Designing a nanobody against a DUF1320 domain-containing protein

The target, a DUF1320 domain-containing protein from Pseudomonadota: MPYATYADLIDAHDEQYIIQLSDDNKDGIADPAVIAKAIASADADINARISNRFAVPLNPVPALATSLSSLLAIGILYSRRGMDKPDAVKEDVKAAHALLDRIGEGKANWGEASSPTADSTSLDVRMTSQTRVFDRTSLKGF

The starting nanobody: QVQLVESGGGLVQPGRSLRLSCAASGYTISEREAAWYRQAPGKQRELVASINSGGRTNYADSVKGRFTISRDNGKNTVYLQMNSLKPEDTAVYYCNVGLGLYWGQGTQVTVSS

Predicted complex (target, then binder):
Amino acid sequence: MPYATYADLIDAHDEQYIIQLSDDNKDGIADPAVIAKAIASADADINARISNRFAVPLNPVPALATSLSSLLAIGILYSRRGMDKPDAVKEDVKAAHALLDRIGEGKANWGEASSPTADSTSLDVRMTSQTRVFDRTSLKGF
Amino acid sequence: QVQLVESGGGLVQPGRSLRLSCAASGYTISEREAAWYRQAPGKQRELVASINSGGRTNYADSVKGRFTISRDNGKNTVYLQMNSLKPEDTAVYYCNVGLGLYWGQGTQVTVSS
């Protein structure tokens, strides 16, 4: 099962750019096969980083996994055209990979927003303005 | 390094308005997704509104027509204009940017007579 859909991609990124990056037959519409391949590649990247701790594919799909698949798929769309990735996309892909690596190492979780007591402290600490430094410091503690 | 600071919450009477602000530093919000979530006591955190990198917005059905998400790229700030507030809107409101990568600490909104 894909972790994300085309709708998830356009909820995240300007659709005009998604179309530009995926409209191989130039009919003004994102090519569904190009989109599906980008998402599948993003999901494979996620699975490879987490499979030592989680059964893959994820089921049910956590909301964070959908978001990270969307972000990674957008990065893949830029790379396939040989276009310069915006700095924002490059930075966020790097941050997404770092988060996935921590999840696969048991040093972060999927941040399910179902229980604020159990999940909110981990999610908020790891996902706030201090994430990069605290992630490194937290890892030292183990 | 990345810091999100929410403000504008408070106690208000039903039918009144509030405007929440989320000022970002160390992370540029232009051409990125941003969102507001809320969490009432004993409930799961839920999406309230989002704005994608191109400016397209989405809203939870419960707030459509009453709330408006926007951003000011020059101030690197995301806003939530909340009109016609109801007691059911009482919650901690969280700013989120980068599709879940970064979260603010939250600001309390309480709507009560």

The site is largely helical. The nanobody's CDR1 meets target Ala88, Glu91 and Asp92, its CDR2 lies along the target stretch from Ile10 to Asp14, and its CDR3 reaches nonpolar target residues including Ala12, Leu71 and Ala95. Every change below is made in the nanobody, whose residues are numbered sequentially rather than by an antibody scheme. All structures, and all verdicts on whether a change helps, harms or preserves binding, come from computation rather than measurement.

1. Leu99Tyr, in CDR3, gives a large predicted gain over the starting nanobody. The leucine rests against target Ala12 and Leu71, and the tyrosine keeps both while also reaching His13. The pose adjusts and CDR2 gives up some packing, but the broad ring probably covers this patch more fully. Tyr99 is carried forward.

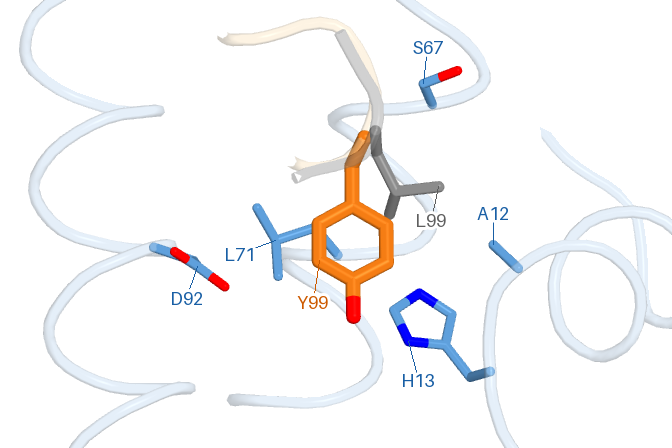
Leu99Tyr near target Ala12, His13 and Leu71, with the old side chain gray, the new one orange and target residues blue. Only one of the repeated predictions is pictured each time, with dashes for its possible hydrogen bonds; some don't hold up in repeat predictions, and the text doesn't count them.

2. With Leu101Phe, also in CDR3, the modelled interaction gets much weaker. The leucine fits among target Leu68, Asp92, Ala95 and Ala96, whereas the phenylalanine design cannot be placed reliably on the target. A rigid ring may suit this space poorly, and Leu101 stays.

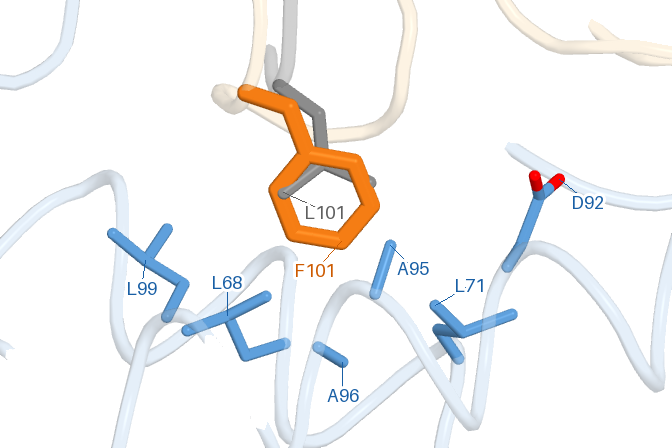
Leu101Phe with target Leu68, Asp92, Ala95 and Ala96.

3. Gly54Arg, in CDR2, brings a large predicted loss. The glycine only grazes target Asp14. An arginine might seem a natural partner for that acid, but no trustworthy complex emerges, so there are no new contacts to explain the result. The glycine is retained.

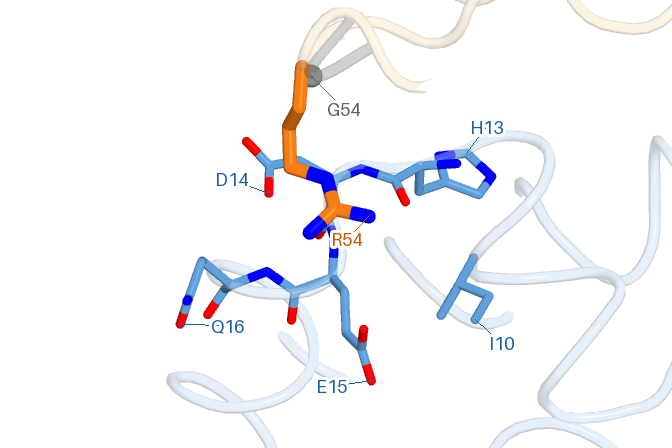
Gly54Arg laid onto the earlier design's pose, near target His13, Asp14 and Glu15.

4. The design with Asn58Lys, in CDR2, is predicted to bind more tightly. The asparagine hydrogen-bonds to target Asp11, while the lysine lies against that residue and forms a salt bridge with it. Pairing opposite charges plausibly accounts for the gain, perhaps aided by a new hydrogen bond from nanobody Arg56 to the backbone of target Ile10. This becomes the best design so far.

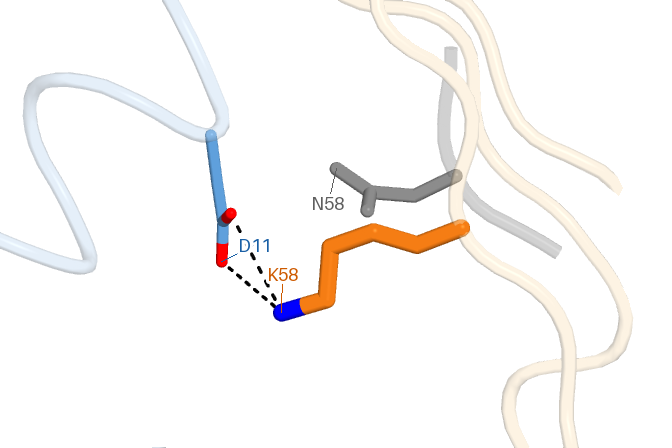
Asn58Lys beside target Asp11.

5. Arg56Phe in CDR2 and Tyr99Phe in CDR3 together make the modelled interaction much weaker. Arg56 engages target Ile10 and forms a salt bridge with Asp11, but Phe56 holds no lasting contact. Phe99 still packs against the target, now including Leu71 and Ile74, yet lacks the hydrogen bonds that Tyr99 by this stage makes to the backbone of target Asp8 and to Ser67. Either loss could matter, and neither change is kept.

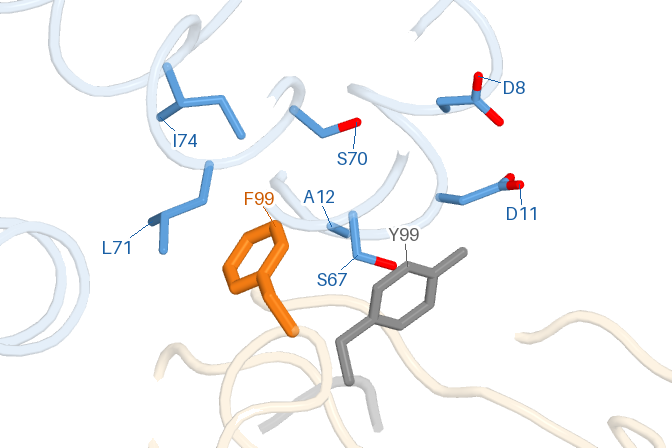
Tyr99Phe, one of the two changes, among target Asp8, Ala12, Ser67, Leu71 and Ile74.

6. Leu101Asn produces a large predicted loss. In the best design so far, the leucine touches target Leu71, Asp92 and Ala95. The asparagine keeps only Ala95 of these and meets the target's Leu99, with the nanobody in a different pose. A small polar amide is probably a poor substitute on this mostly nonpolar surface, and the change is dropped.

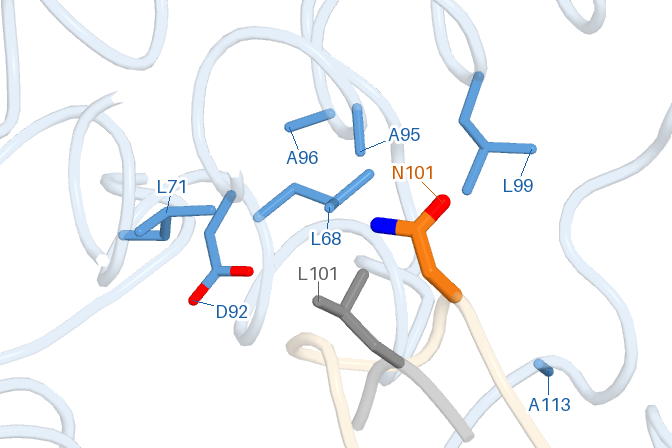
Leu101Asn with target Leu71, Asp92, Ala95 and Leu99.

7. With Arg32Tyr, in CDR1, the nanobody is predicted to bind far more weakly. The arginine forms salt bridges with target Glu91 and Asp92, packs against Ala88 and hydrogen-bonds to its backbone. The tyrosine design has no dependable placement, plausibly because a neutral ring cannot replace that network. Arg32 remains.

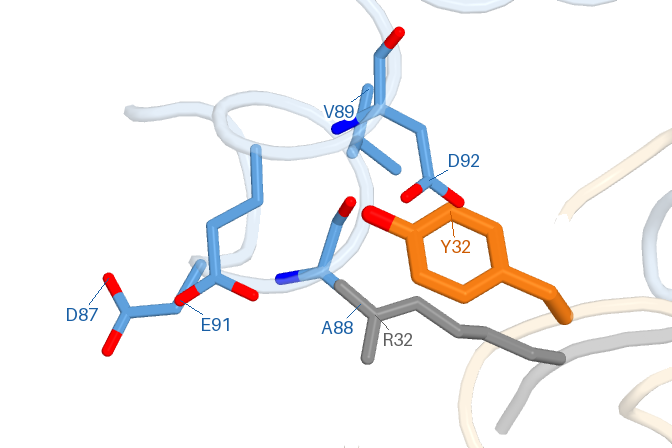
Arg32Tyr laid onto the earlier design's pose, near target Ala88, Glu91 and Asp92.

8. When Glu33His in CDR1 is combined with Ser53Asn in CDR2, the modelled interaction gets stronger. His33 sits against target Ala12 as the glutamate did, but removes a negative charge near an acidic surface. Asn53 keeps the hydrogen bond to the backbone of target Asp14 and adds packing on His13 and Asp14, though it loses serine's backbone bond to Ala12. Nanobody Glu31 also comes to rest on target Ala88. The credit cannot be divided, and both changes are carried forward.

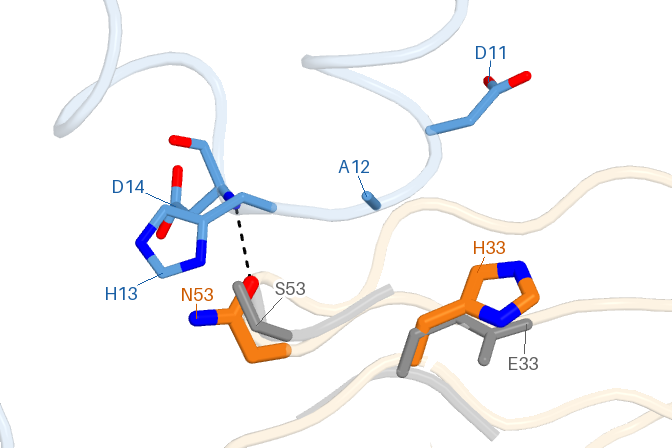
Ser53Asn and Glu33His along target Asp11, Ala12, His13 and Asp14.

9. Arg32Lys leads to a large predicted loss, although it preserves the charge. Lysine keeps the packing on target Ala88 and the salt bridge with Asp92, but loses Glu91 and the hydrogen bond to the Ala88 backbone. Since tyrosine also fares badly, the position seems to need arginine's branched, charged tip, which can serve several partners at once. The arginine stays.

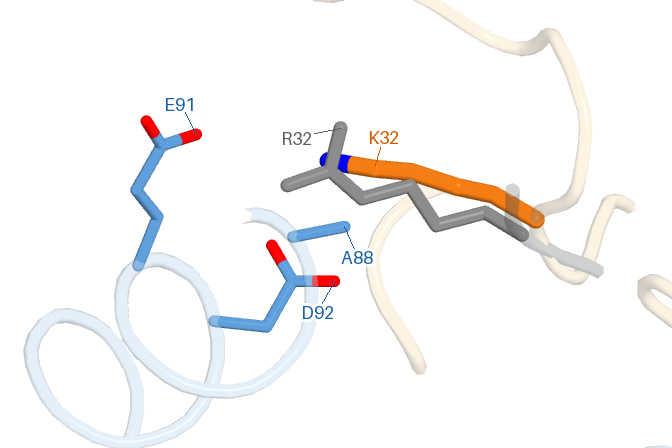
Arg32Lys with target Ala88, Glu91 and Asp92.

10. Asn53Gln in CDR2 with Tyr102Trp in CDR3 leaves predicted binding about the same. The longer glutamine retains the bond to the backbone of target Asp14, trades packing on Asp14 for Tyr17, and restores the backbone bond to Ala12. Either aromatic residue at 102 merely brushes target Ala95. Small gains and losses across the interface may cancel, and the pair is not adopted.

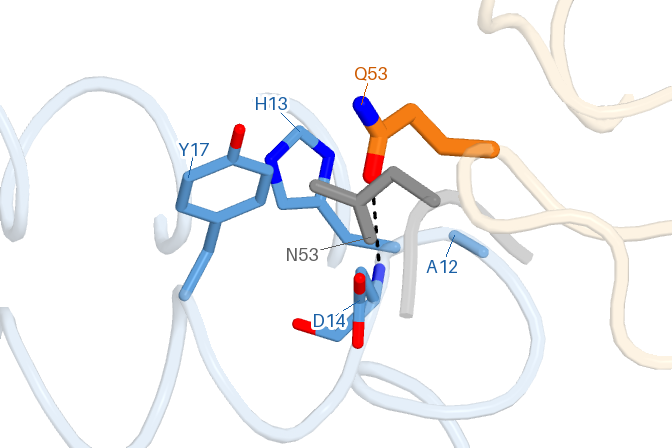
Asn53Gln, one of the two changes, with target Ala12, His13, Asp14 and Tyr17.

11. The design combining Asn52Ser in CDR2 with Tyr99Leu is predicted to bind much more weakly. Asn52 hydrogen-bonds to the backbone at target Ile10 and His13, whereas the shorter serine only skims Asp11. Leucine at 99 touches just target Ala12 and Leu71, giving up Asp8, Asp11, Ser67 and Ser70. The first design suggests that this reversion is costly, so the serine's share is uncertain. Both are discarded.

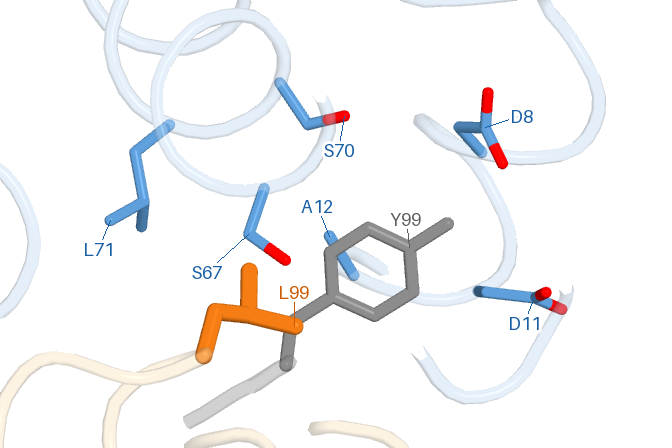
Tyr99Leu, one of the two changes, among target Asp8, Ala12, Ser67, Ser70 and Leu71.

12. His33Pro and Asn52Thr together cause a large predicted loss. Proline still meets target Ala12. Threonine packs there too and hydrogen-bonds to target Asp14, but lacks the asparagine's bonds to the Ile10 and His13 backbone. Those missing bonds are one possible cause and proline's constraint on the nanobody backbone is another. Neither change goes forward.

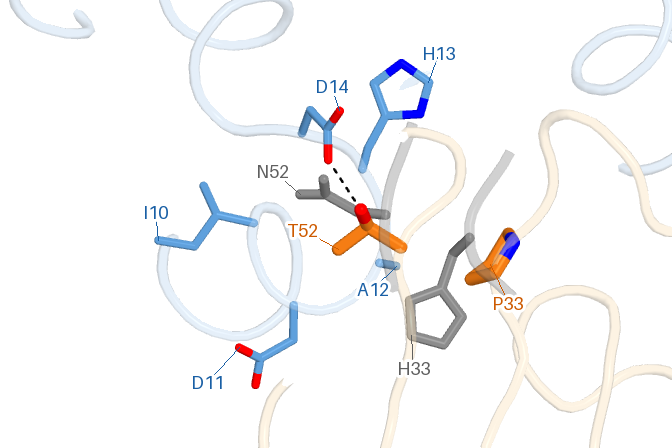
Asn52Thr and His33Pro along the target stretch from Ile10 to Asp14.

13. With Glu31Gln in CDR1 and Gly54Leu in CDR2, the modelled interaction gets weaker. Gln31 does not maintain the glutamate's contact with target Ala88. Leu54 gains packing on target Asp14 and Tyr17, but nanobody Asn52 turns to Asp14 and loses both of its bonds to the target backbone. Added bulk may displace the loop, although the two changes are not separated here. The pair is set aside.

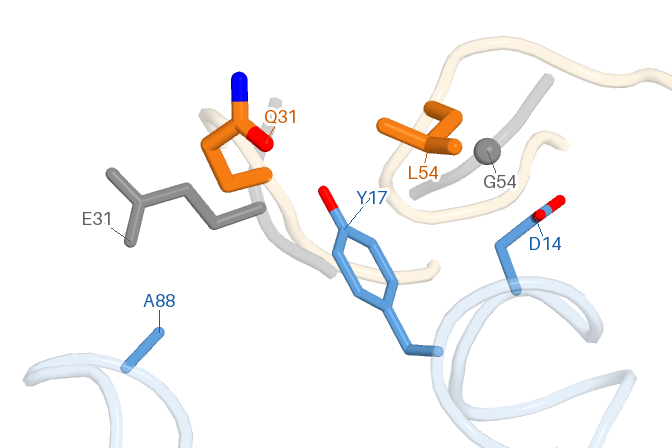
Gly54Leu and Glu31Gln with target Asp14, Tyr17 and Ala88.

14. Arg56Lys with Tyr99Phe gives no clear predicted gain or loss. Lys56 exchanges the arginine's packing on target Ile10 for a salt bridge with Asp11. Phe99 loses the hydrogen bond to the backbone of target Asp8 but keeps the tyrosine's other contacts. The hydroxyl therefore seems dispensable in this setting. This casts suspicion on Phe56 in design 5, though other residues differ between the two designs. The best design so far is unchanged.

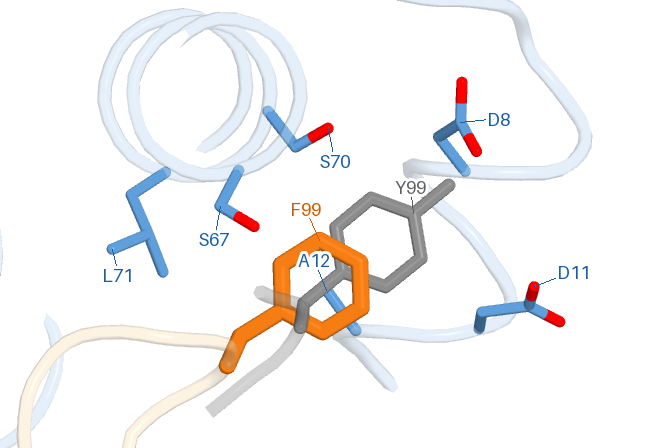
Tyr99Phe, made alongside Arg56Lys, among target Asp8, Asp11, Ala12, Ser67 and Ser70.

15. Gly54Leu paired with Arg56Asn is predicted to bind more weakly. Leu54 spreads across target Asp14, Gln16 and Tyr17, while Asn56 leaves Ile10 and hydrogen-bonds to Asp14. As in design 13, nanobody Asn52 loses its bonds to the target backbone. The recurrence points toward the leucine, though removing the charge at 56 may contribute. Both changes are dropped.

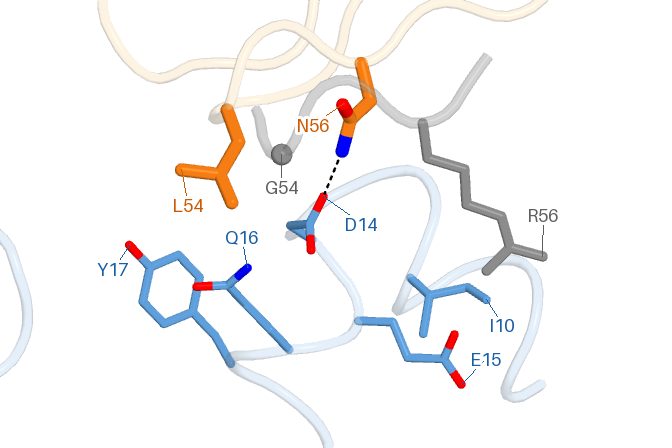
Gly54Leu and Arg56Asn with target Ile10, Asp14, Gln16 and Tyr17.

16. Gly54Trp, made alone, results in a predicted loss. The tryptophan packs against target Asp14 and Tyr17, which is more contact than glycine makes, yet nanobody Asn52 again loses its bonds to Ile10 and His13. This supports the inference that a large side chain at 54 gains surface contact at the expense of a well-seated CDR2. Gly54 stays.

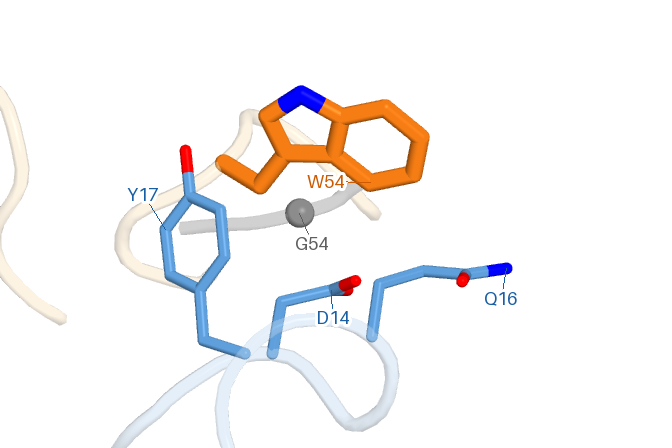
Gly54Trp near target Asp14, Gln16 and Tyr17.

17. Leu101Arg makes the modelled interaction weaker. Of the leucine's partners, target Leu71, Asp92 and Ala95, the arginine keeps only Ala95 and forms no salt bridge with Asp92. As the pose moves, nanobody Tyr27 also loses Asp92, and new framework contacts with target Gly111 and Glu112 apparently fail to compensate. Leucine again seems the better fit and is kept.

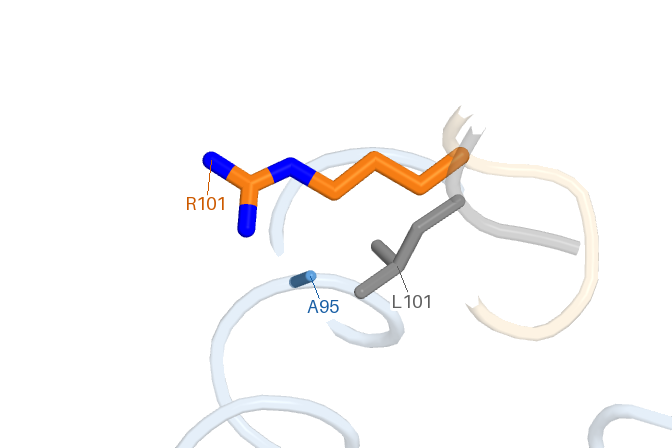
Leu101Arg near target Ala95, with the old nanobody laid onto the new pose.

The best design overall is design 8, which carries Glu33His, Ser53Asn, Asn58Lys and Leu99Tyr. It is predicted to bind far more tightly than the starting nanobody, and its interface is modelled with confidence.

The final sequence: QVQLVESGGGLVQPGRSLRLSCAASGYTISERHAAWYRQAPGKQRELVASINNGGRTKYADSVKGRFTISRDNGKNTVYLQMNSLKPEDTAVYYCNVGYGLYWGQGTQVTVSS

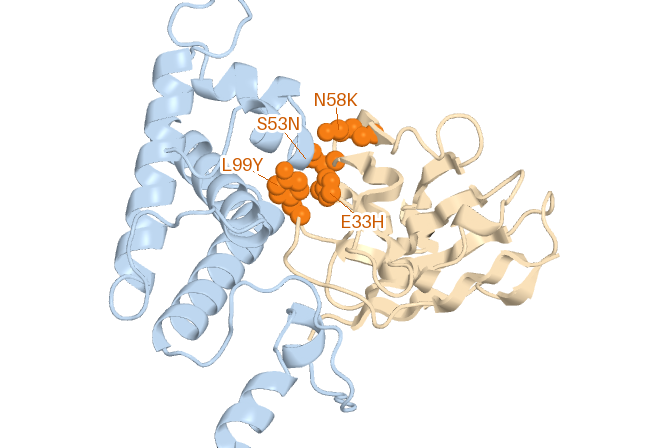
The whole final complex, with the target pale blue, the nanobody pale orange and the side chains that differ from the start as orange spheres.

Against this target, the predictions favor positive charge placed precisely on the acids: nanobody Arg32 spanning target Glu91 and Asp92, and Lys58 paired with target Asp11. Nanobody Tyr27 adds a hydrogen bond to Asp92, though it is never varied. In CDR3 they favor an aromatic ring at 99, over target Ala12, Ser67 and Ser70, and leucine at 101, against target Leu71 and Ala95. In CDR2 they favor glycine at 54 and, less certainly, Asn52 bonded to the target backbone and arginine or lysine at 56. His33 and Asn53 are supported only as a pair.

The predictions argue against replacing Arg32, even with lysine, against phenylalanine, asparagine or arginine at 101, and against bulk at 54. Extra contact or charge appears useful only when it leaves the neighboring interactions well seated.